Target, V-type ATP synthase subunit F from the TACK group: MNGVGRVVFVGNRYIGMLMEAIGAEAIPVFDVIDAEKQVRTLVSDDDVDVLVLTEDIYIELISRHIKFKKEGTNRPILVVLPNLEGSVGKRVEDLYNLVSQAVGVKLQLKG

Starting minibinder: MSEEEKELLKELLKELPEEFAEVYAEVYEQNPDPKTIKRIKKYAEKLEEGEETEEIEEEIEEEEGRFLRAALRAIRFLVKIRKKLQKLLEEEE

Predicted structure:
């Protein structure tokens, strides 16, 4: 499995842009049903070592009884990032712009 | 950078130790060996100091298996976030 071992983020597109700026794959989702589908697919994928979620997505999927490990394995490792409260869209956009300037990569925003 | 933006970055940076702890806990649950945790912490320290870690990652994968490789990747991801946030805050001060 040399060269395999994806780190994949599933969540809000603004936070996903930040994740891509630091080198993680991001799959933007707009609702919990799409998030559930993506997570089920990623958990079953032998190539995924780390699954990254935001806390809001994690809580929603827990309430839906989603399993975060492939049956019979101890993978992927789950990382749950805290939500940024308040005016999430504006604050996430501001953080994204700061990180993009720091890494020298211009990322496109969809708003 | 605004004071509001600084506070958001500080808040995220303040919460990252919990995310590291969750990875360590997950590793310990699967392999309750303090030496394994010590190796992962050492790996994290090397990443923070900018030392090369690719050979160590390969050795751990061969010796400890795919699960520990995933744990190292999670730690690497968290270190990258922390270092980027710290640099952003330092540049503003």
């Amino acid at each position: 499995m040399n060269g395999v071992g994806r780190v994949v983020f599933v969540g809000n597109r603004y936070i996903g842009m930040l994740m891509e700026a630091i080198g993680a794959e991001a799959i933007p989702v707009f609702d919990v049903i799409d998030a559930e589908k993506q997570v089920r697919t990623l958990v079953s994928d032998d190539d995924v070592d780390v699954l990254v979620l935001t806390e809001d997505i994690y809580i929603e999927l827990i309430s839906r009884h989603i399993k975060f490990k492939k049956e019979g394995t101890n993978r992927p490792i789950l990382v749950v990032l805290p939500n940024l409260e308040g005016s999430v869209g504006k604050r996430v956009e501001d953080l994204y712009n700061l990180v993009s300037q720091a890494v020298g990569v211009k990322l496109q925003l969809k708003g | 950078m605004s004071e509001e933006e600084k506070e958001l970055l500080k808040e995220l940076l303040k919460e990252l130790p919990e995310e590291f702890a969750e990875v360590y806990a997950e590793v310990y649950e699967q392999n309750p060996d303090p030496k394994t945790i010590k190796r992962i912490k050492k790996y994290a320290e090397k990443l923070e100091e900018g030392e090369e870690t690719e050979e160590i990652e390969e050795e751990i994968e061969e010796e400890e298996g795919r699960f520990l490789r995933a744990a190292l990747r999670a730690i690497r991801f968290l270190v990258k976030i922390r270092k980027k946030l710290q640099k952003l805050l330092e540049e503003e001060e």

The binder rests helices 1 and 4 against the target. Helix 4 crosses a hydrophobic patch that includes target V7, M19, I22 and V50, beside the acidic D49, while helix 1 reaches target K69, N74 and P82. All structures and binding outcomes here come from computation, not measurement. Each variant mutates the working design, initially the starting binder, and replaces it only if predicted to bind better.

In helix 4, R69 forms a salt bridge with target D49, and A70 packs against the same residue. Would R69I+A70F be expected to beat the working design? Probably not; it would fall far short. No reliable pose emerges. Losing a charge pair while crowding the aspartate with hydrophobic bulk may be responsible.

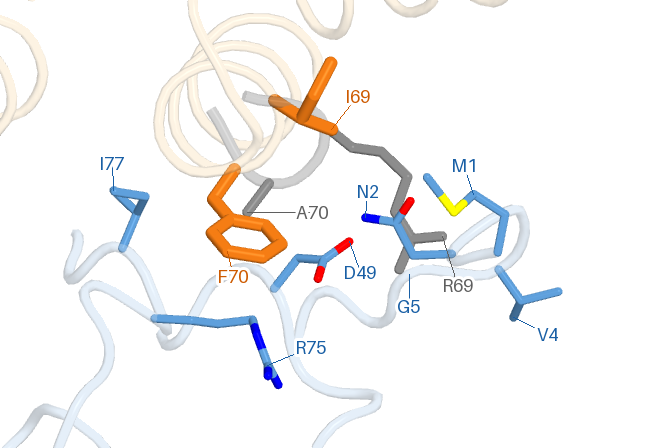
R69I+A70F near target D49, R75 and I77, with old side chains gray, new ones orange and target residues blue. Dashes in these pictures mark polar contacts in a single prediction; only those that persist from model to model count as bonds in the text.

E29 in helix 1 has no lasting target contact, while F67 in helix 4 lies against target N74 and I77. What is the forecast for E29D+F67A? Binding is predicted to be impaired. The model cannot place this variant confidently, perhaps because alanine cannot cover the surface the ring did.

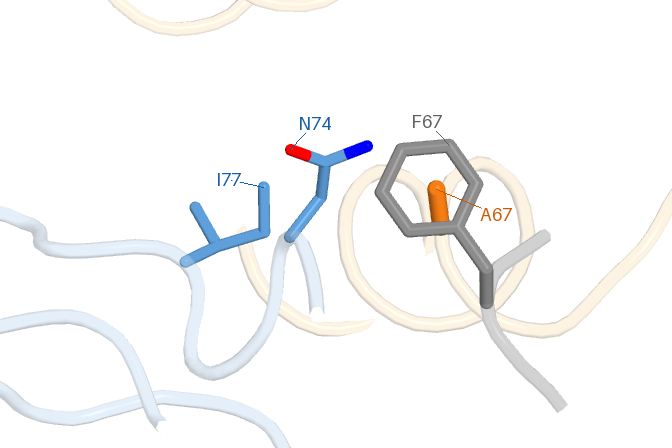
F67A beside target N74 and I77.

In helix 1, L8 grazes target L84 and E22 has no steady partner. Is L8R+E22R predicted to raise or lower binding? Raise it, most likely, and this becomes the working design. R8 hydrogen-bonds to the target's L84 backbone and packs against L84 and E85; R22 bonds to its V80 backbone and touches L95. R69 loses its salt bridge. Both arginines plausibly help by reaching exposed backbone.

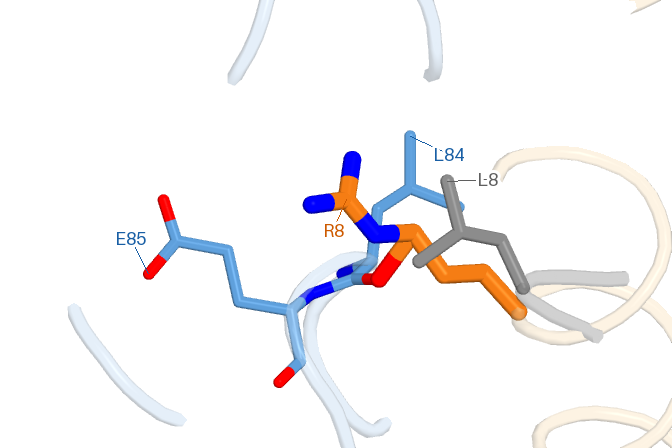
L8R beside target L84 and E85.

Would F67G, which removes the ring lying on target N74 and I77, outdo the working design? Probably not; it is predicted to bind worse. G67 keeps neither contact, and the pose shifts. The ring's packing seems to matter, and glycine may also loosen the helix.

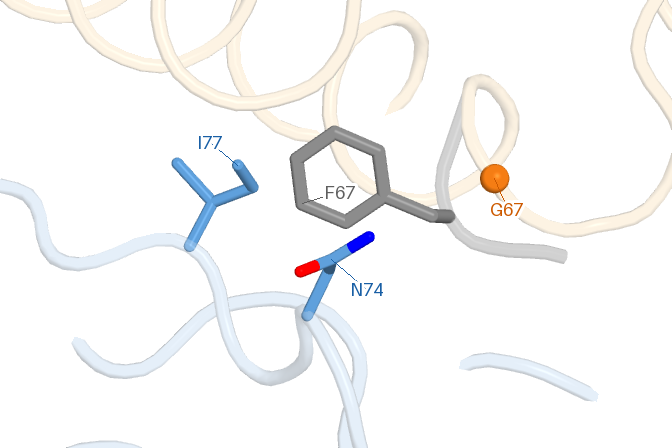
F67G beside target N74 and I77.

E64, in helix 3, has no stable contact with the target. What outcome is expected of E64F? Modelled binding is much impaired. The pose moves and R69 regains target D49, but F64 finds no partner either, so the contacts leave the drop unexplained.

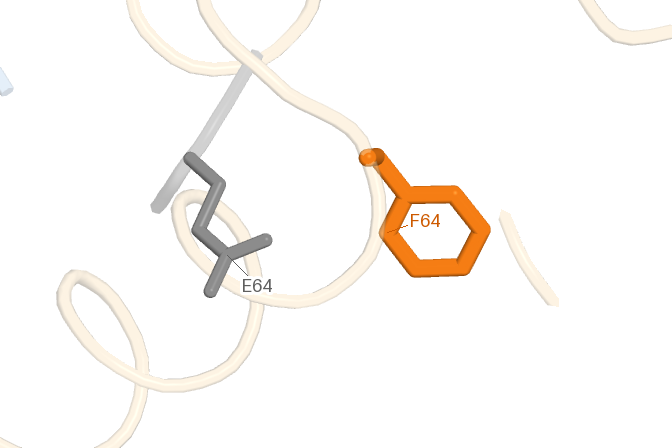
E64F, with no target residue close enough to draw.

R8 bonds to the target's L84 backbone and packs on L84 and E85. Which way would R8Q move predicted binding? Neither; it would likely stay about level. Q8 loses E85 but keeps both interactions with L84, suggesting that a neutral hydrogen-bond donor can serve here.

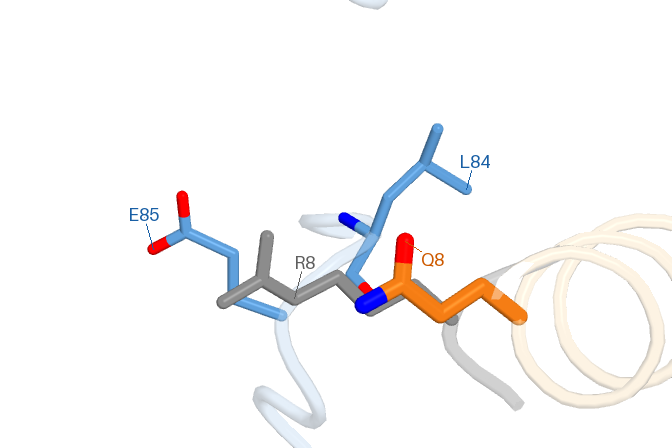
R8Q beside target L84 and E85.

In helix 1, E11 touches target G86 and E26 pairs with target K69. If built, would E11D+E26K be expected to bind more tightly? Probably not; it would fall short. Both contacts vanish as the pose shifts. Aspartate may be too short, and K26 would be expected to repel the target's lysine.

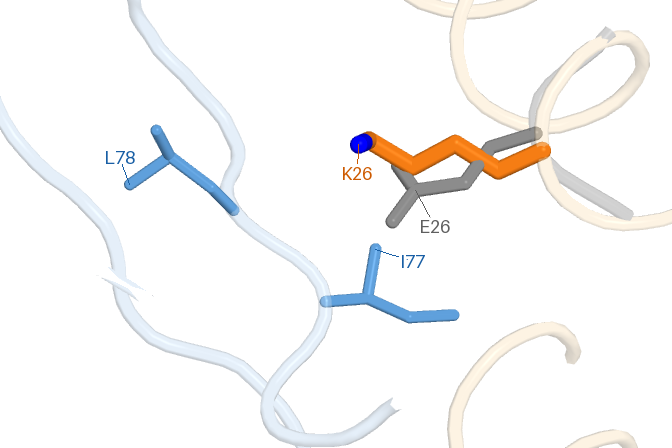
E26K near target I77 and L78.

R8 holds target L84 and E85, while K84 in helix 4 leans on target L18 and I22. How is R8E+K84I expected to fare? Far worse, with no dependable pose. Glutamate cannot donate R8's hydrogen bond and may be repelled by target E85, though K84I could contribute too.

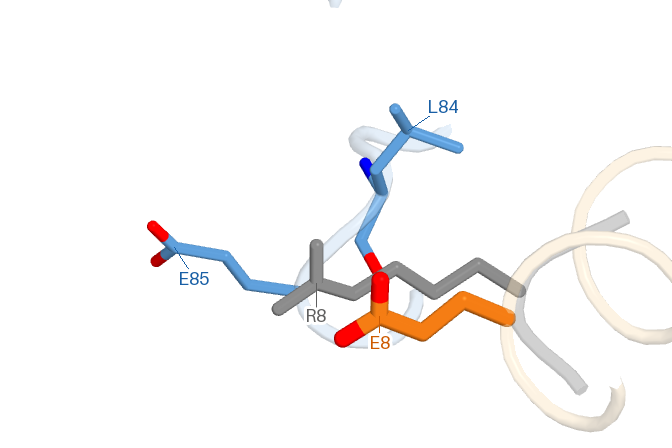
R8E beside target L84 and E85.

E11 rests against target G86. Would E11R strengthen or weaken predicted binding? Weaken it, most likely. The binder shifts and R11 finds no lasting partner. Both replacements tried here lose the G86 contact, hinting that glutamate fits this spot, although one small contact is a thin explanation.

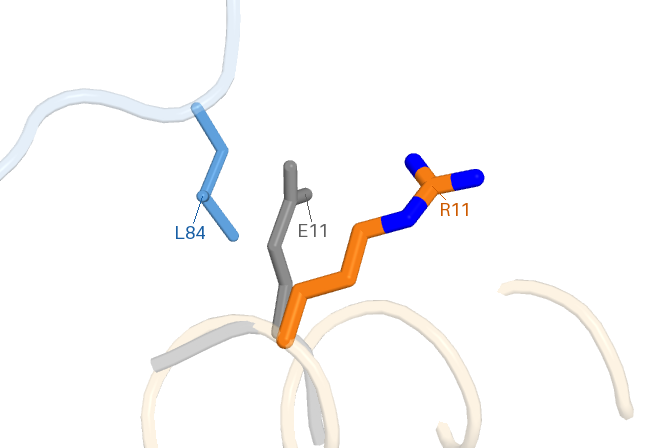
E11R near target L84.

Q30 in helix 1 packs on target N74, and K84 on target L18 and I22. Is Q30N+K84I likely to overtake the working design? Probably not; they would be about even. In a shifted pose, N30 adds a hydrogen bond to N74, while I84 keeps only I22. Gains and losses may cancel, and the tolerance of K84I here casts suspicion on R8E in the earlier pair.

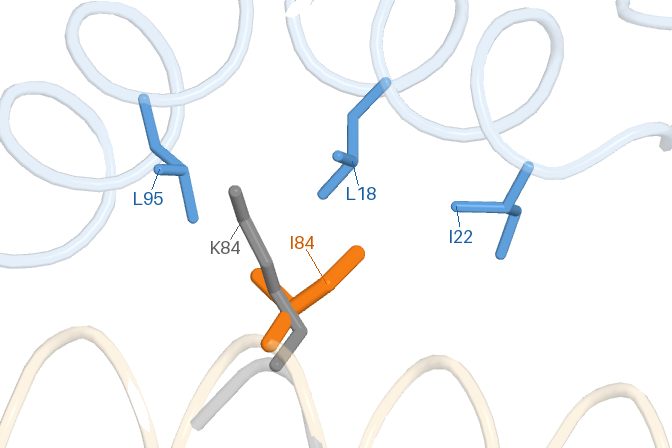
K84I near target L18, I22 and L95.

L9 in helix 1 makes no steady target contact, and Q30 sits against target N74. What is the prediction for L9I+Q30N? Binding is expected to be comparable. The pose shifts, I9 remains unengaged and N30 again bonds to N74, a bond that apparently brings little net benefit.

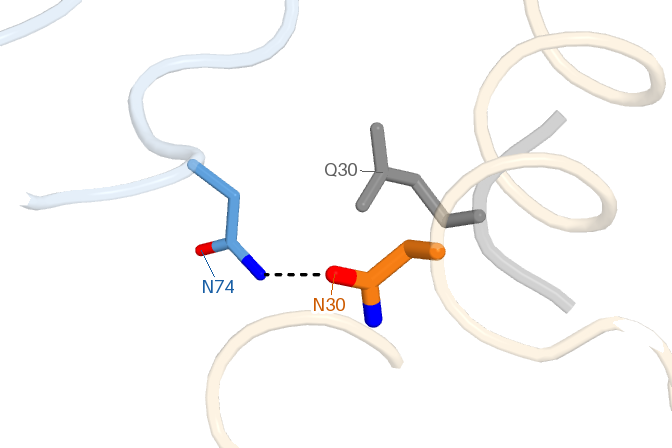
Q30N beside target N74.

In helix 4, R73 bonds to the target's G3 and G5 backbone, pairs with D49 and packs on V7; binder I81 touches target L18, M19 and I22. Would R73W+I81P be expected to raise or lower binding? Lower it sharply, most likely. The pose moves, and W73 packs on target M1, V4 and V7 without arginine's polar bonds. P81 keeps its neighbors but probably distorts the helix.

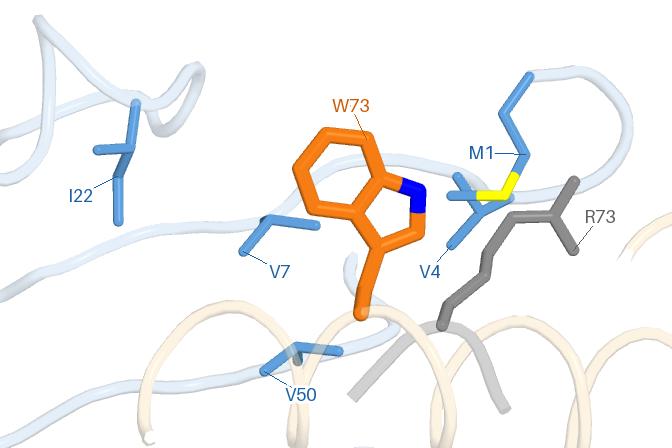
R73W near target M1, V4 and V7.

Y24 in helix 1 has no lasting target contact, while A74 in helix 4 sits on target V50. Would Y24L+A74W come out ahead? Probably not; predicted binding is far worse, and no pose is trustworthy. Tryptophan may not fit where alanine did, and losing Y24 could disturb the binder's own fold.

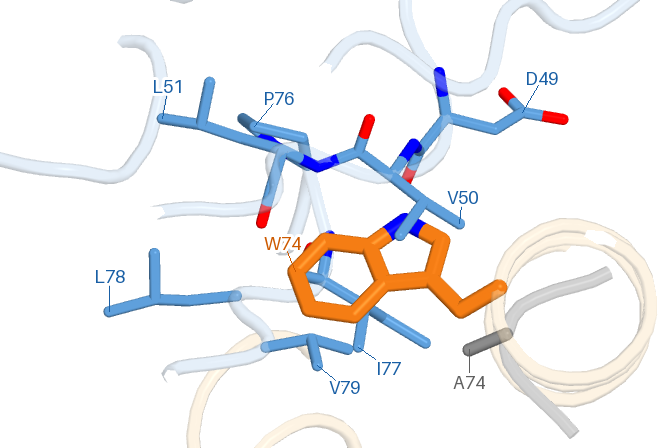
A74W near target D49, V50 and I77.

L9 has no steady partner, and L12, also in helix 1, packs on target P82. What should we expect from L9I+L12D? Predicted binding improves, and both mutations join the working design. In the shifted pose, D12 touches target P82 and L84, I9 brushes target S87, R8 reaches target G86 and R69 regains target D49. L9I brought no gain alongside Q30N, which points tentatively to L12D, perhaps through letting helix 1 settle differently along this loop.

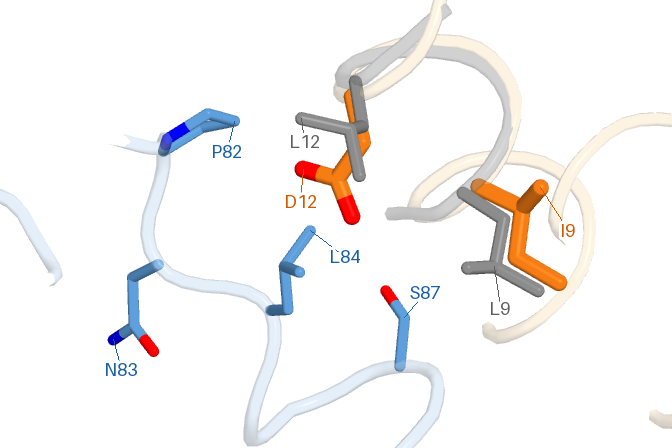
L9I+L12D near target P82, L84 and S87.

E26 pairs with target K69 and packs on I77, while A74 meets target V50. Is E26F+A74M expected to raise or lower binding? Lower it greatly, most likely. The binder has no convincing placement. A lost salt bridge and renewed crowding at binder position 74 are both plausible causes.

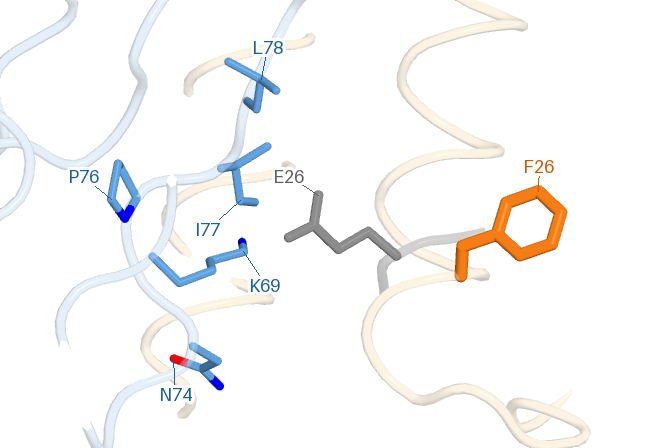
E26F near target K69, N74 and I77.

E5, near the start of helix 1, only skims target S87 and R91. Would E5R be predicted to beat the working design? Most likely, yes, and it is carried forward. R5 packs on target G86 and hydrogen-bonds to its backbone. As the only mutation, it earns the credit, probably because arginine offers reach and a donor that glutamate lacks.

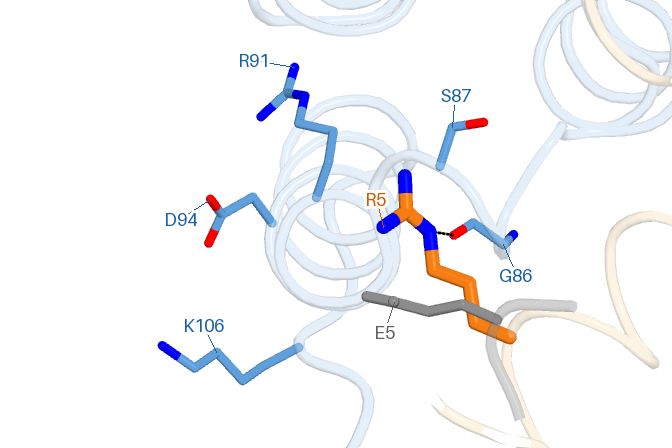
E5R near target G86, S87 and R91.

Y24 has no steady target contact, whereas Q30 now hydrogen-bonds to target N74 and packs against it. What is the outlook for Y24A+Q30N? Computed binding is much impaired. A24 remains unengaged and N30 hardly reaches N74. Since Q30N was tolerated in earlier pairs, lost support from Y24 within the binder is a reasonable suspect.

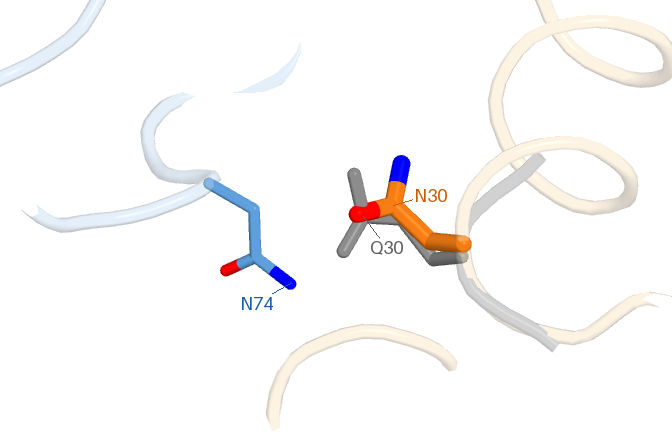
Q30N beside target N74.

Q30 bonds to target N74, and F67 covers target N74 and I77. Which direction is predicted for Q30D+F67Y? Steeply down, with no credible pose. Aspartate swaps a hydrogen-bond donor for a charge, and tyrosine's hydroxyl may not fit, but their effects cannot be separated.

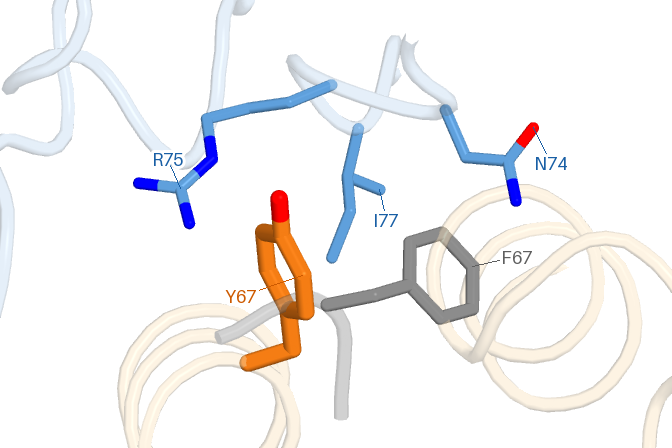
F67Y near target N74, R75 and I77.

E15 in helix 1 touches target P82 and sits near the like-charged target E55; R73 engages target G5, V7 and D49. If made, would E15K+R73V be expected to bind better? Probably not; it would fall short. K15 keeps P82 and gains a salt bridge with E55, but V73 touches only target V4, and binder F77 loses target V7 and V79. Losing the arginine's network seems to outweigh the new charge pair.

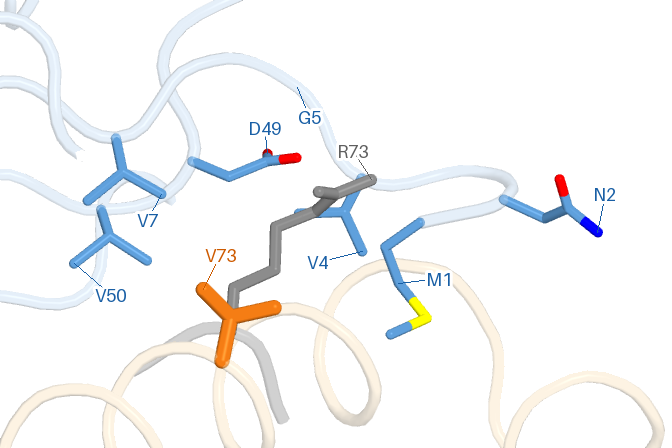
R73V near target V4, G5, V7 and D49.

The best design overall carries E5R+L8R+L9I+L12D+E22R. It has a confidently modelled interface and is predicted to bind far better than the starting binder.

Final sequence: MSEERKERIKEDLKELPEEFARVYAEVYEQNPDPKTIKRIKKYAEKLEEGEETEEIEEEIEEEEGRFLRAALRAIRFLVKIRKKLQKLLEEEE

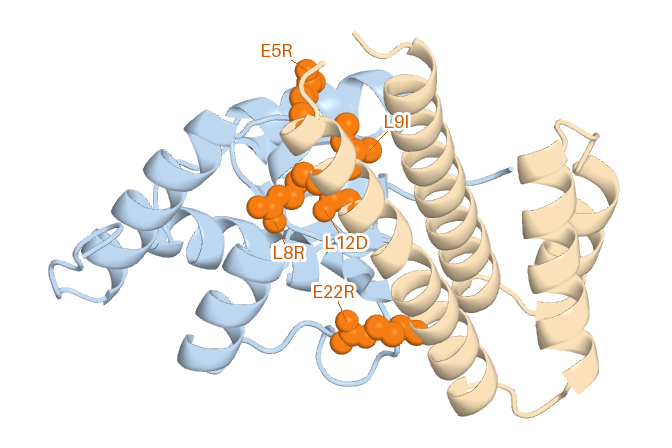
The whole final complex, with the target pale blue, the binder pale orange and side chains that differ from the start as orange spheres.

What does this target want from a binder? The predictions favor a hydrophobic center on helix 4 with polar contacts around it. Binder F77, never mutated, lies among target V7, M19, I22, A24, V52, V79 and L81, flanked by binder L78 and I81. Phenylalanine at binder position 67 covers target N74 and I77. Binder R66, R69 and R73 surround target D49, with R73 also bonding to backbone, and small residues at binder positions 70 and 74 appear to allow a close approach.

On helix 1, the predictions favor long hydrogen-bond donors facing the target's L84 to G86 stretch: arginine at position 5, and arginine or glutamine at 8. Binder D12 suits the surface at target P82 and L84, E26 pairs with target K69, and an amide at position 30 meets target N74. R22 arrived in a favorable pair, but in the final model it is binder E19 that bonds to the target's V80 backbone.

The predictions discourage shrinking F67, replacing E11 with arginine and putting phenylalanine at position 64. With less certainty, because these mutations came in pairs, they also discourage bulk at 70 or 74, proline in helix 4, an acid at 8, and giving up Y24, E26 or R73.